# Design review: a nanobody against a *Pseudoalteromonas espejiana* diguanylate cyclase

The starting nanobody covered a largely hydrophobic surface of this diguanylate cyclase, formed by strands and a helix and bordered by loops bearing charged residues. All structures and binding outcomes described here were computed, not measured.

Target sequence: MECGDDLAIILIDIDHFKLFNDRYGHVEGDLCLYNVAQAIACTVSRTEDFVARYGGEEFVVLLPQTDKQGALFIAEHIQKAIEELQIPHADSFTGYLTLSMGINAINKDVECAQKDFIKAADSALYYSKRQGRNCLALS

Starting nanobody: QVQLVESGGGLVQPGGSLRLSCAASRSLLDFFLMGWYRQAPGKERESVASHIGEDGTLYADSVKGRFTISRDNAKNTVYLQMNSLKPEDTAVYYCTTIDLRRLKLSWGQGTQVTVSS

Predicted starting complex, target first:
Amino acid sequence: MECGDDLAIILIDIDHFKLFNDRYGHVEGDLCLYNVAQAIACTVSRTEDFVARYGGEEFVVLLPQTDKQGALFIAEHIQKAIEELQIPHADSFTGYLTLSMGINAINKDVECAQKDFIKAADSALYYSKRQGRNCLALS
Amino acid sequence: QVQLVESGGGLVQPGGSLRLSCAASRSLLDFFLMGWYRQAPGKERESVASHIGEDGTLYADSVKGRFTISRDNAKNTVYLQMNSLKPEDTAVYYCTTIDLRRLKLSWGQGTQVTVSS
């Protein structure tokens, strides 16, 4: 089985994080960011995988040798890991911290400009937020 | 095939500075991601600082404000300026890249940074 010809990206945003900081303070917000980052890193454990904070409350995951279905599987596991943390968020619909995610993947047969690769994931992330947050979208 | 050659590591006292260099065998404009990982003995590797896409820059929280990634496209070289070094920064530092044609992570051989009195 060969999956070495694919690269996937997952963009992740913490839902309502400004409201979280407004309610709980920035010290608690920083701890939240740390716990979310650790949960993502534990879920995304292959040596070739890349995980980093992308902005204030955003994360980026790059998954070599991973197609869209593999990336969806990983994103679903990240969502589950965050649900299991049960971080309270009084201003969230669920009462807990949730994530929104956007996914894109390419293979060797697809010529793709760098701006388009990440932009597709960003557009999917925006769509997931428009759908009500606490979900993921494929581009 | 991409070749990455790191240099600039060494022994430094706490509070000191080092500048790491990574020379690539290809134009830096070809890479979607290019940056630095580190691995301390007995620990998992971690991302330190990276350029991503056209104008994104990523830093680990543990190094933000102390380390600066930069590049010189004319020399195909990426730099990591490391200031205010602490003993916990001791690790082998690896240059890494991903480009969108090969879709694979490439690593250099690493350069040792040791922060010790």
């Amino acid at each position: 089985m060969e999956c070495g010809d694919d690269l996937a990206i997952i963009l992740i945003d913490i839902d309502h994080f400004k409201l979280f900081n407004d309610r709980y303070g920035h010290v608690e917000g920083d701890l939240c960011l740390y716990n979310v980052a650790q949960a993502i890193a534990c879920t995304v454990s292959r040596t070739e995988d890349f995980v980093a904070r992308y902005g204030g409350e955003e994360f980026v995951v790059l998954l070599p040798q991973t197609d869209k279905q593999g990336a969806l599987f990983i994103a679903e596991h990240i969502q589950k890991a965050i649900e299991e943390l049960q971080i309270p968020h009084a201003d969230s619909f669920t009462g807990y911290l949730t994530l929104s995610m956007g996914i894109n993947a390419i293979n060797k047969d697809v010529e793709c400009a760098q701006k388009d690769f990440i932009k597709a994931a960003d557009s999917a992330l925006y769509y997931s937020k428009r759908q009500g947050r606490n979900c993921l979208a494929l581009s | 095939q991409v070749q990455l050659v790191e240099s600039g590591g060494g022994l430094v006292q706490p509070g000191g500075s080092l500048r790491l260099s990574c020379a690539a065998s290809r134009s830096l404009l070809d890479f979607f991601l290019m940056g630095w990982y580190r691995q301390a003995p007995g620990k998992e590797r971690e991302s330190v600082a990276s350029h991503i896409g056209e104008d994104g820059t990523l830093y680990a929280d543990s190094v933000k404000g102390r380390f600066t990634i930069s590049r010189d496209n004319a020399k195909n070289t990426v730099y990591l300026q490391m200031n205010s070094l602490k003993p916990e920064d001791t690790a082998v530092y690896y240059c890494t890249t991903i480009d969108l044609r090969r879709l694979k992570l490439s690593w250099g051989q690493g350069t040792q940074v040791t922060v010790s009195s």

Numbering is sequential along each chain, not by an antibody scheme. Every substitution was made in the incumbent, the best nanobody at that point.

## 1. Ile98 to Tyr and Leu103 to Arg

In CDR3, Ile98 touched target Leu62, while Leu103 lay against target Asp6, Leu7 and Ile106 through Lys108. Together, the substitutions shifted predicted binding unfavorably, and the starting design remained the incumbent. Tyr98 moved to target Leu7, and Arg103 hydrogen-bonded to the target backbone at Asp5, Asn107 and Val110. Those bonds may not have repaid the cost of partly burying a charge, though either substitution could have been responsible.

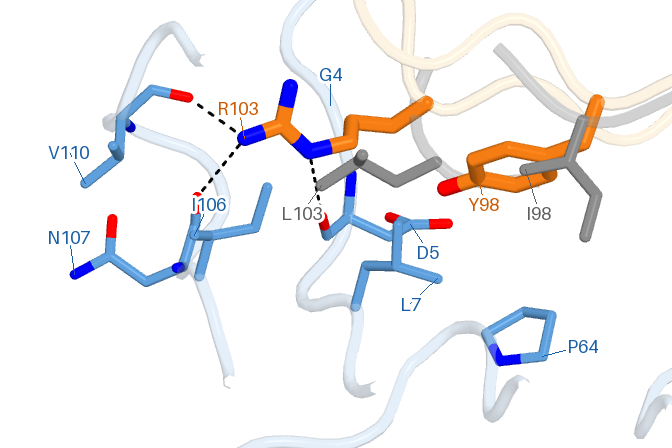
Leu103 to Arg and Ile98 to Tyr near target Asp5, Leu7 and Ile106, with old side chains gray, new ones orange and target residues blue. In every panel, a dashed line is a polar contact in that particular model; the discussion ignores those that don't recur across predictions.

## 2. Leu105 to Arg

Leu105 in CDR3 rested on target Glu48. With arginine there, modelled binding improved, and this design became the incumbent. Arg105 kept the contact and added a hydrogen bond to the backbone of target Asp49. A long, positive hydrogen-bond donor probably suited this acidic loop better than leucine.

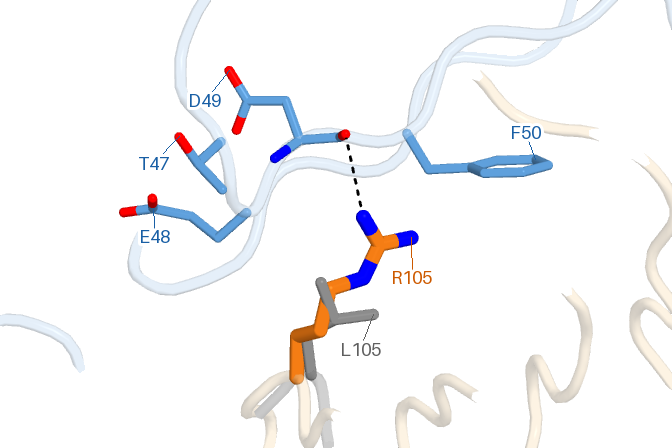
Leu105 to Arg beside target Glu48 and Asp49.

## 3. Ile52 to Pro and Leu100 to Pro

Ile52 in CDR2 contacted target Val60, and Leu100 in CDR3 met Gln114 and Phe117 on the target helix. The pair sharply reduced predicted affinity and was dropped. No reliable bound arrangement emerged. Proline restricts the backbone and removes its amide hydrogen, so either loop may have been distorted.

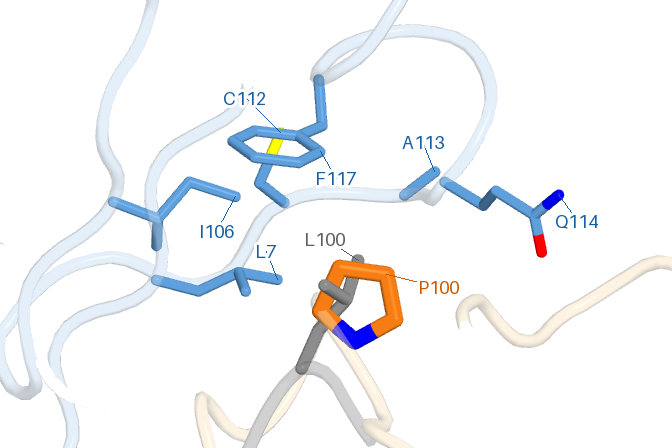
Leu100 to Pro, shown with target Ile106, Gln114 and Phe117.

## 4. Phe31 to Tyr, Ser50 to Pro and Leu100 to Met

Phe31 in CDR1 hydrogen-bonded through its backbone to target Gln114, Ser50 in CDR2 touched target Phe50, and Leu100 met target Gln114 and Phe117. The resulting nanobody was predicted to be a far looser partner, so the incumbent stood. It could not be placed confidently on the target. Proline was a plausible cause, but was not tested alone.

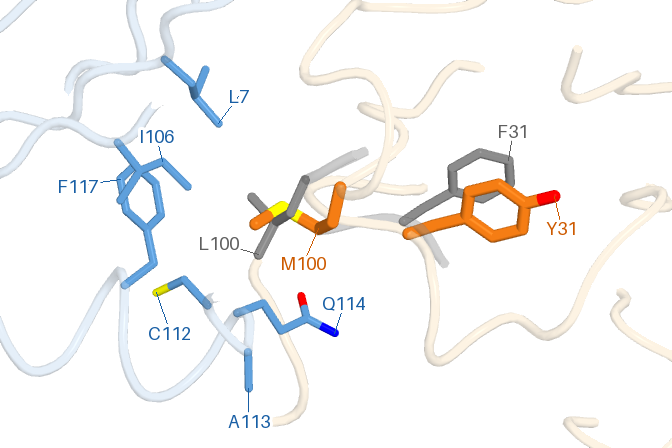
Leu100 to Met and Phe31 to Tyr, shown with target Gln114 and Phe117.

## 5. Leu103 to Glu and Arg105 to Lys

Leu103 occupied a patch including target Asp5, Asp6, Leu7 and Ile106, while Arg105 engaged target Glu48 and Asp49. The prediction classed this mutant as strongly affinity-reducing, and it was discarded. Lys105 preserved arginine's contacts, but Glu103 left its patch and only grazed target Gly4. Repulsion from the target's aspartates was a likely contributor, although a cost from lysine could not be excluded.

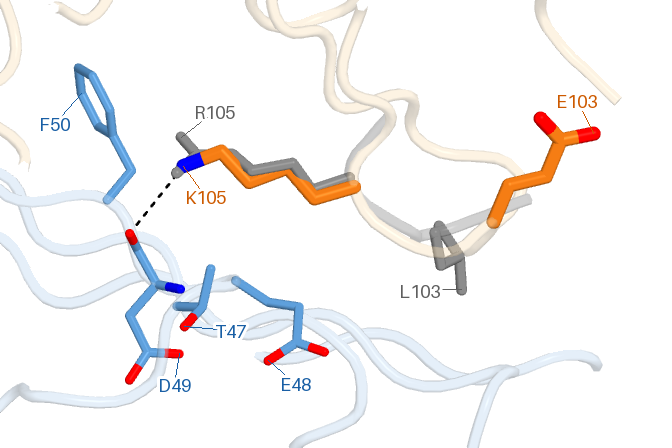
Leu103 to Glu and Arg105 to Lys with target Glu48 and Asp49, the old binder overlaid on the new pose.

## 6. Gly53 to Pro

Gly53 in CDR2 made only glancing contact with target Gln114. Computed binding suffered with proline, and glycine stayed. Pro53 sat more fully against that glutamine, so the contacts did not explain the loss. The loop may have needed glycine's backbone freedom.

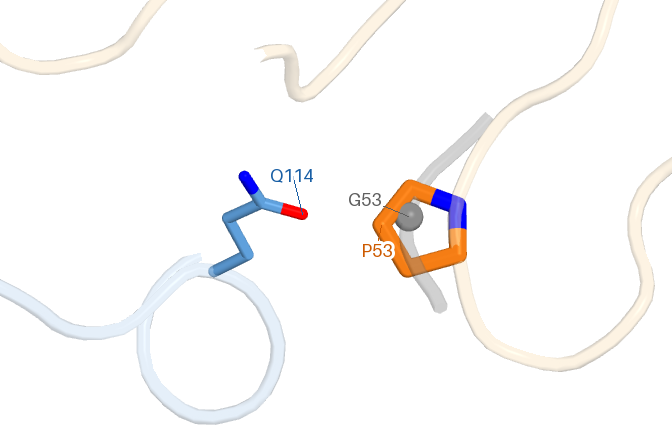
Gly53 to Pro beside target Gln114.

## 7. Ser50 to Asn and Lys104 to Tyr

Ser50 touched target Phe50, whereas Lys104 in CDR3 had no consistent partner. The substitutions left predicted binding about where it was and were not kept. Asn50 retained serine's contact, and Tyr104 merely brushed target Glu2, Cys3 and Pro64, apparently burying too little surface to matter.

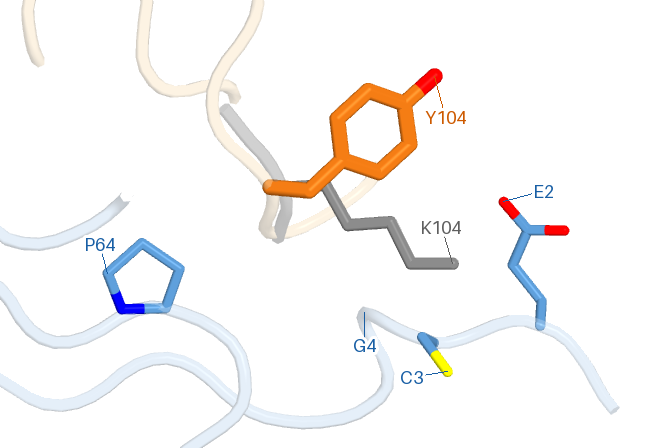
Lys104 to Tyr near target Glu2, Cys3 and Pro64.

## 8. Phe31 to Thr, Gly53 to Ile and Leu100 to Phe

All three original residues met target Gln114: Phe31 through its backbone, Gly53 faintly, and Leu100 while also touching target Phe117. Modelled binding suffered greatly, and the incumbent held. With no dependable complex to inspect, the cause was unresolved. Removing an aromatic ring from CDR1 or crowding the CDR2 glycine site could have altered the loops.

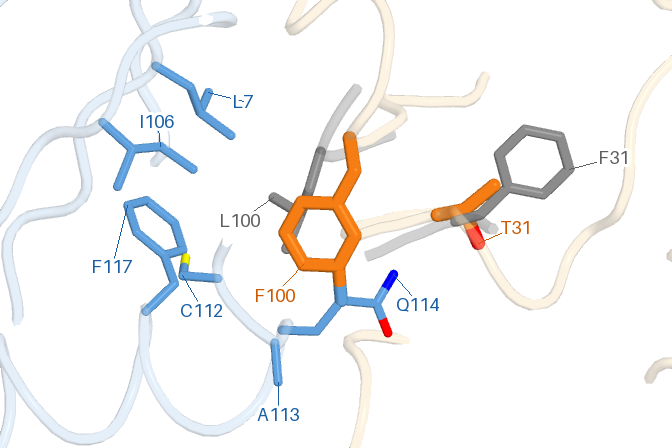
Leu100 to Phe and Phe31 to Thr, shown with target Gln114 and Phe117.

## 9. Leu29 to Ser and Leu100 to Phe

Leu29 in CDR1 bonded through its backbone to target Gln114, and Leu100 leaned on target Gln114 and Phe117. These substitutions enhanced predicted affinity, and both joined Arg105 in the incumbent. Ser29 kept the backbone bond, while Phe100 extended its reach to target Ile106 and Ala113. The larger ring plausibly filled this hydrophobic site better, though serine may also have helped. Phe100 alone was therefore unlikely to explain trial 8.

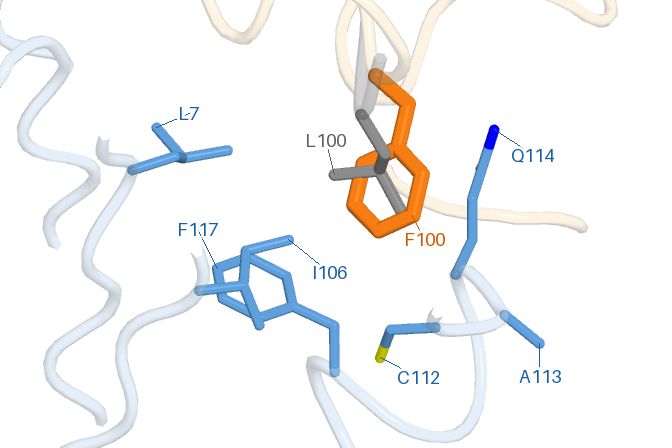
Leu100 to Phe among target Ile106, Ala113, Gln114 and Phe117.

## 10. Phe100 to Val

Phe100 spanned target Ile106, Ala113, Gln114 and Phe117. With valine engineered in, the nanobody was expected to be a much looser partner, and phenylalanine was retained. Val100 scarcely reached target Gln114, and binder Phe32 traded target Leu62 and Ile118 for Leu7 and Ile106. Valine appeared too short to fill the site.

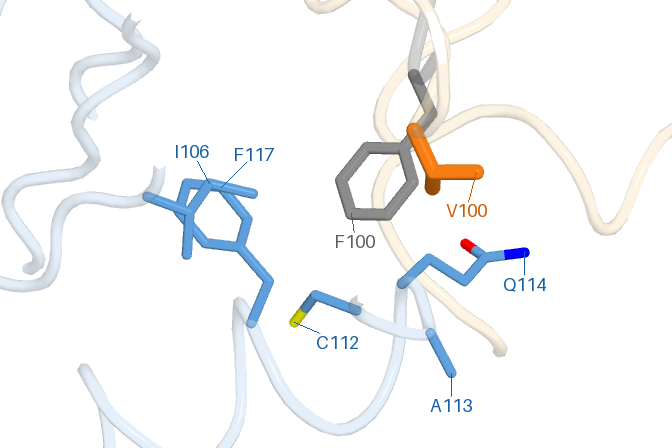
Phe100 to Val near target Ile106, Gln114 and Phe117.

## 11. Leu58 to Asn

Leu58 in CDR2 lay against target Phe50 and Tyr54. The mutant was computed to be affinity-reducing and was set aside. Asn58 lost both aromatic partners and touched target Ala52 instead, suggesting that a polar amide matched those rings less well than an aliphatic side chain.

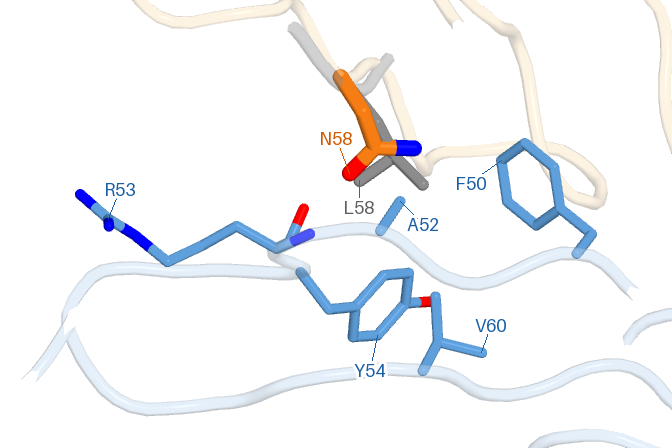
Leu58 to Asn near target Phe50, Ala52 and Tyr54.

## 12. Phe32 to Leu, Phe100 to Leu and Arg105 to Leu

Phe32 in CDR1 covered target Leu62, Gln114, Phe117 and Ile118. Phe100 bridged target Ile106 and the helix, and Arg105 bonded to the backbone of target Glu48 and Asp49. The three leucines shifted predicted binding very unfavorably and were rejected. Leu32 kept the same partners, but Leu100 lost target Ile106 and Phe117, Leu105 lost the hydrogen bonds, and binder Phe31 lost its bond to target Gln114. This pointed toward the reversions at 100 and 105 without isolating either.

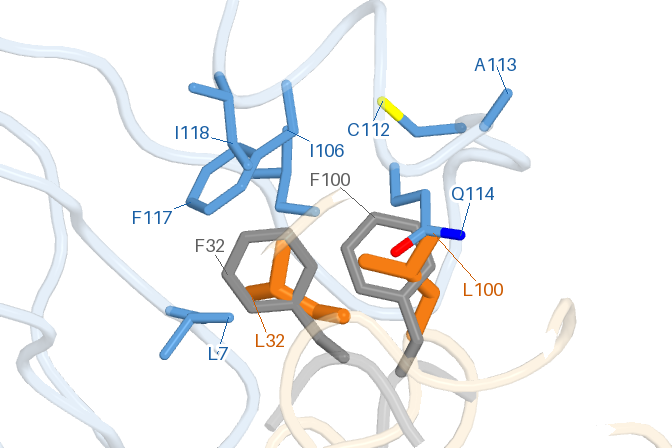
Phe32 to Leu and Phe100 to Leu near target Gln114, Phe117 and Ile118.

## 13. Phe32 to Ser and Leu58 to Ile

Phe32 sat between target Leu62 and the helix, and Leu58 contacted target Phe50 and Tyr54. Modelled binding fell steeply, leaving the incumbent in place. Ile58 kept both aromatic contacts, while Ser32 replaced packing with hydrogen bonds to target Gln114. The salt bridge from binder Asp61 to target Arg53 also disappeared. Lost hydrophobic cover at position 32 was a likely, but unproven, cause.

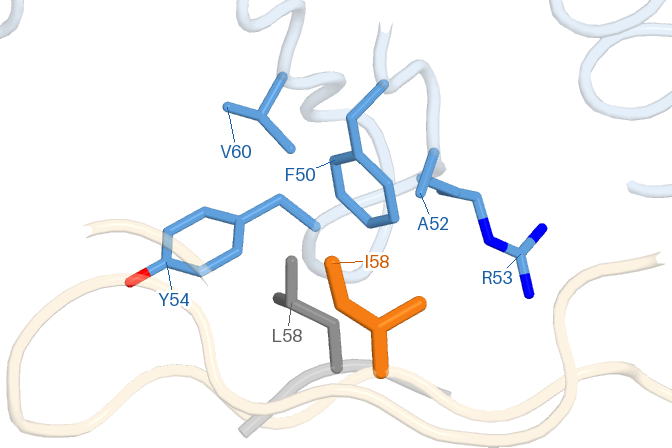
Leu58 to Ile near target Phe50, Ala52 and Tyr54.

## 14. Ser29 to Gln, Leu33 to Ile and Ile98 to Asp

Ser29 made a backbone bond to target Gln114, Leu33 in CDR1 touched target Phe50 and Leu62, and Ile98 touched target Leu7 and Leu62. The substitutions greatly reduced predicted affinity and were not adopted. The binding geometry was too uncertain to interpret. Aspartate facing leucines would probably be costly, though the other changes may have contributed.

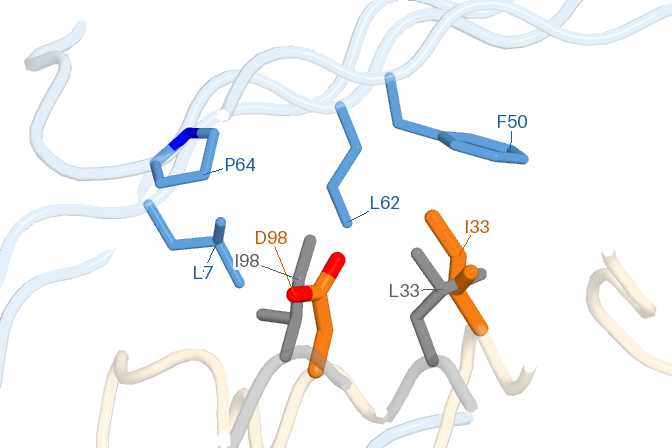
Leu33 to Ile and Ile98 to Asp, shown with target Leu7, Phe50 and Leu62.

## 15. Phe32 to Ile, Ile52 to Leu and Leu103 to Gly

Phe32 covered target Leu62 and the helix, Ile52 touched target Val60, and Leu103 lay on the patch around target Leu7 and Ile106. This nanobody was predicted to be a tighter partner and became the incumbent. Ile32 kept target Gln114 and Ile118, Leu52 spread across target Tyr54, Val60 and Leu62, and Gly103 formed a backbone-to-backbone hydrogen bond with target Gln65. Binder Phe100 gained target Leu7 and Cys112. Leu52 and Phe100 seemingly took over surface vacated by the smaller residues, so no substitution could be credited alone.

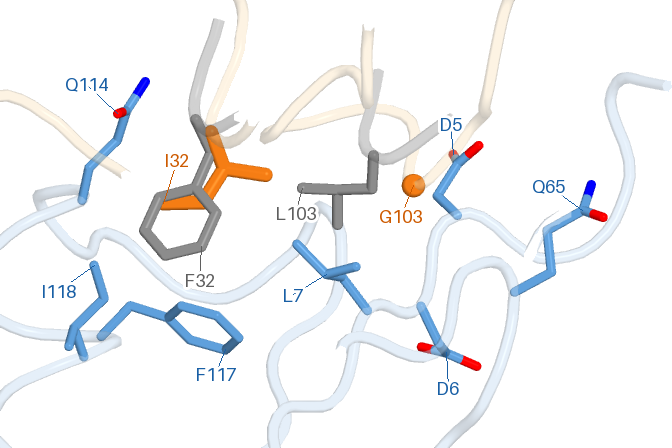
Leu103 to Gly and Phe32 to Ile near target Leu7, Gln65, Gln114 and Ile118.

## The best design

The design from trial 15 was best overall, with predicted binding far better than the start. Its new residues were Ser29, Ile32, Leu52, Phe100, Gly103 and Arg105.

Final nanobody: QVQLVESGGGLVQPGGSLRLSCAASRSLSDFILMGWYRQAPGKERESVASHLGEDGTLYADSVKGRFTISRDNAKNTVYLQMNSLKPEDTAVYYCTTIDFRRGKRSWGQGTQVTVSS

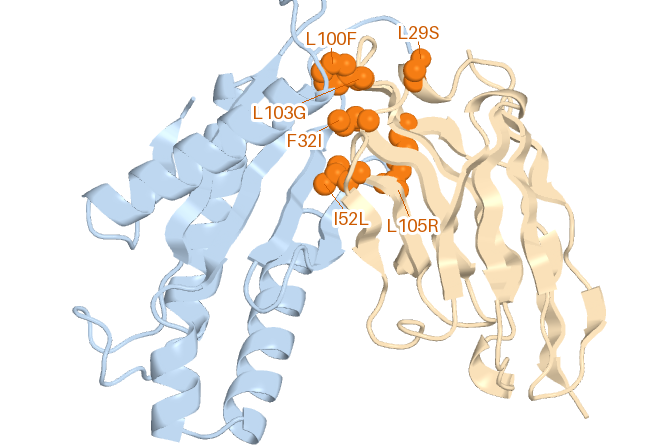
The final complex, with the target pale blue, the binder pale orange and side chains that differ from the start as orange spheres.

## What this target wants

The predictions favored a hydrophobic center with polar contacts around it. Single substitutions gave the clearest evidence: a large ring at binder position 100 against target Ile106 and Phe117, leucine at 58 against target Phe50 and Tyr54, and arginine at 105 beside the target's acidic loop.

The best model completed the center with binder Ile32, Leu33, Tyr37, Leu52 and Ile98. Around it, the backbones of binder Ser29 and Phe31 held target Gln114, binder Asp61 paired with target Arg53, and binder Arg101 and Gly103 bonded to the target backbone. Ile32, Leu52 and Gly103 were tested only as a set.

The predictions disfavored valine at binder position 100, asparagine at 58 and proline at 53. Less certainly, because other substitutions accompanied them, they argued against prolines at 50, 52 and 100, serine at 32, and charged side chains at 98 or 103.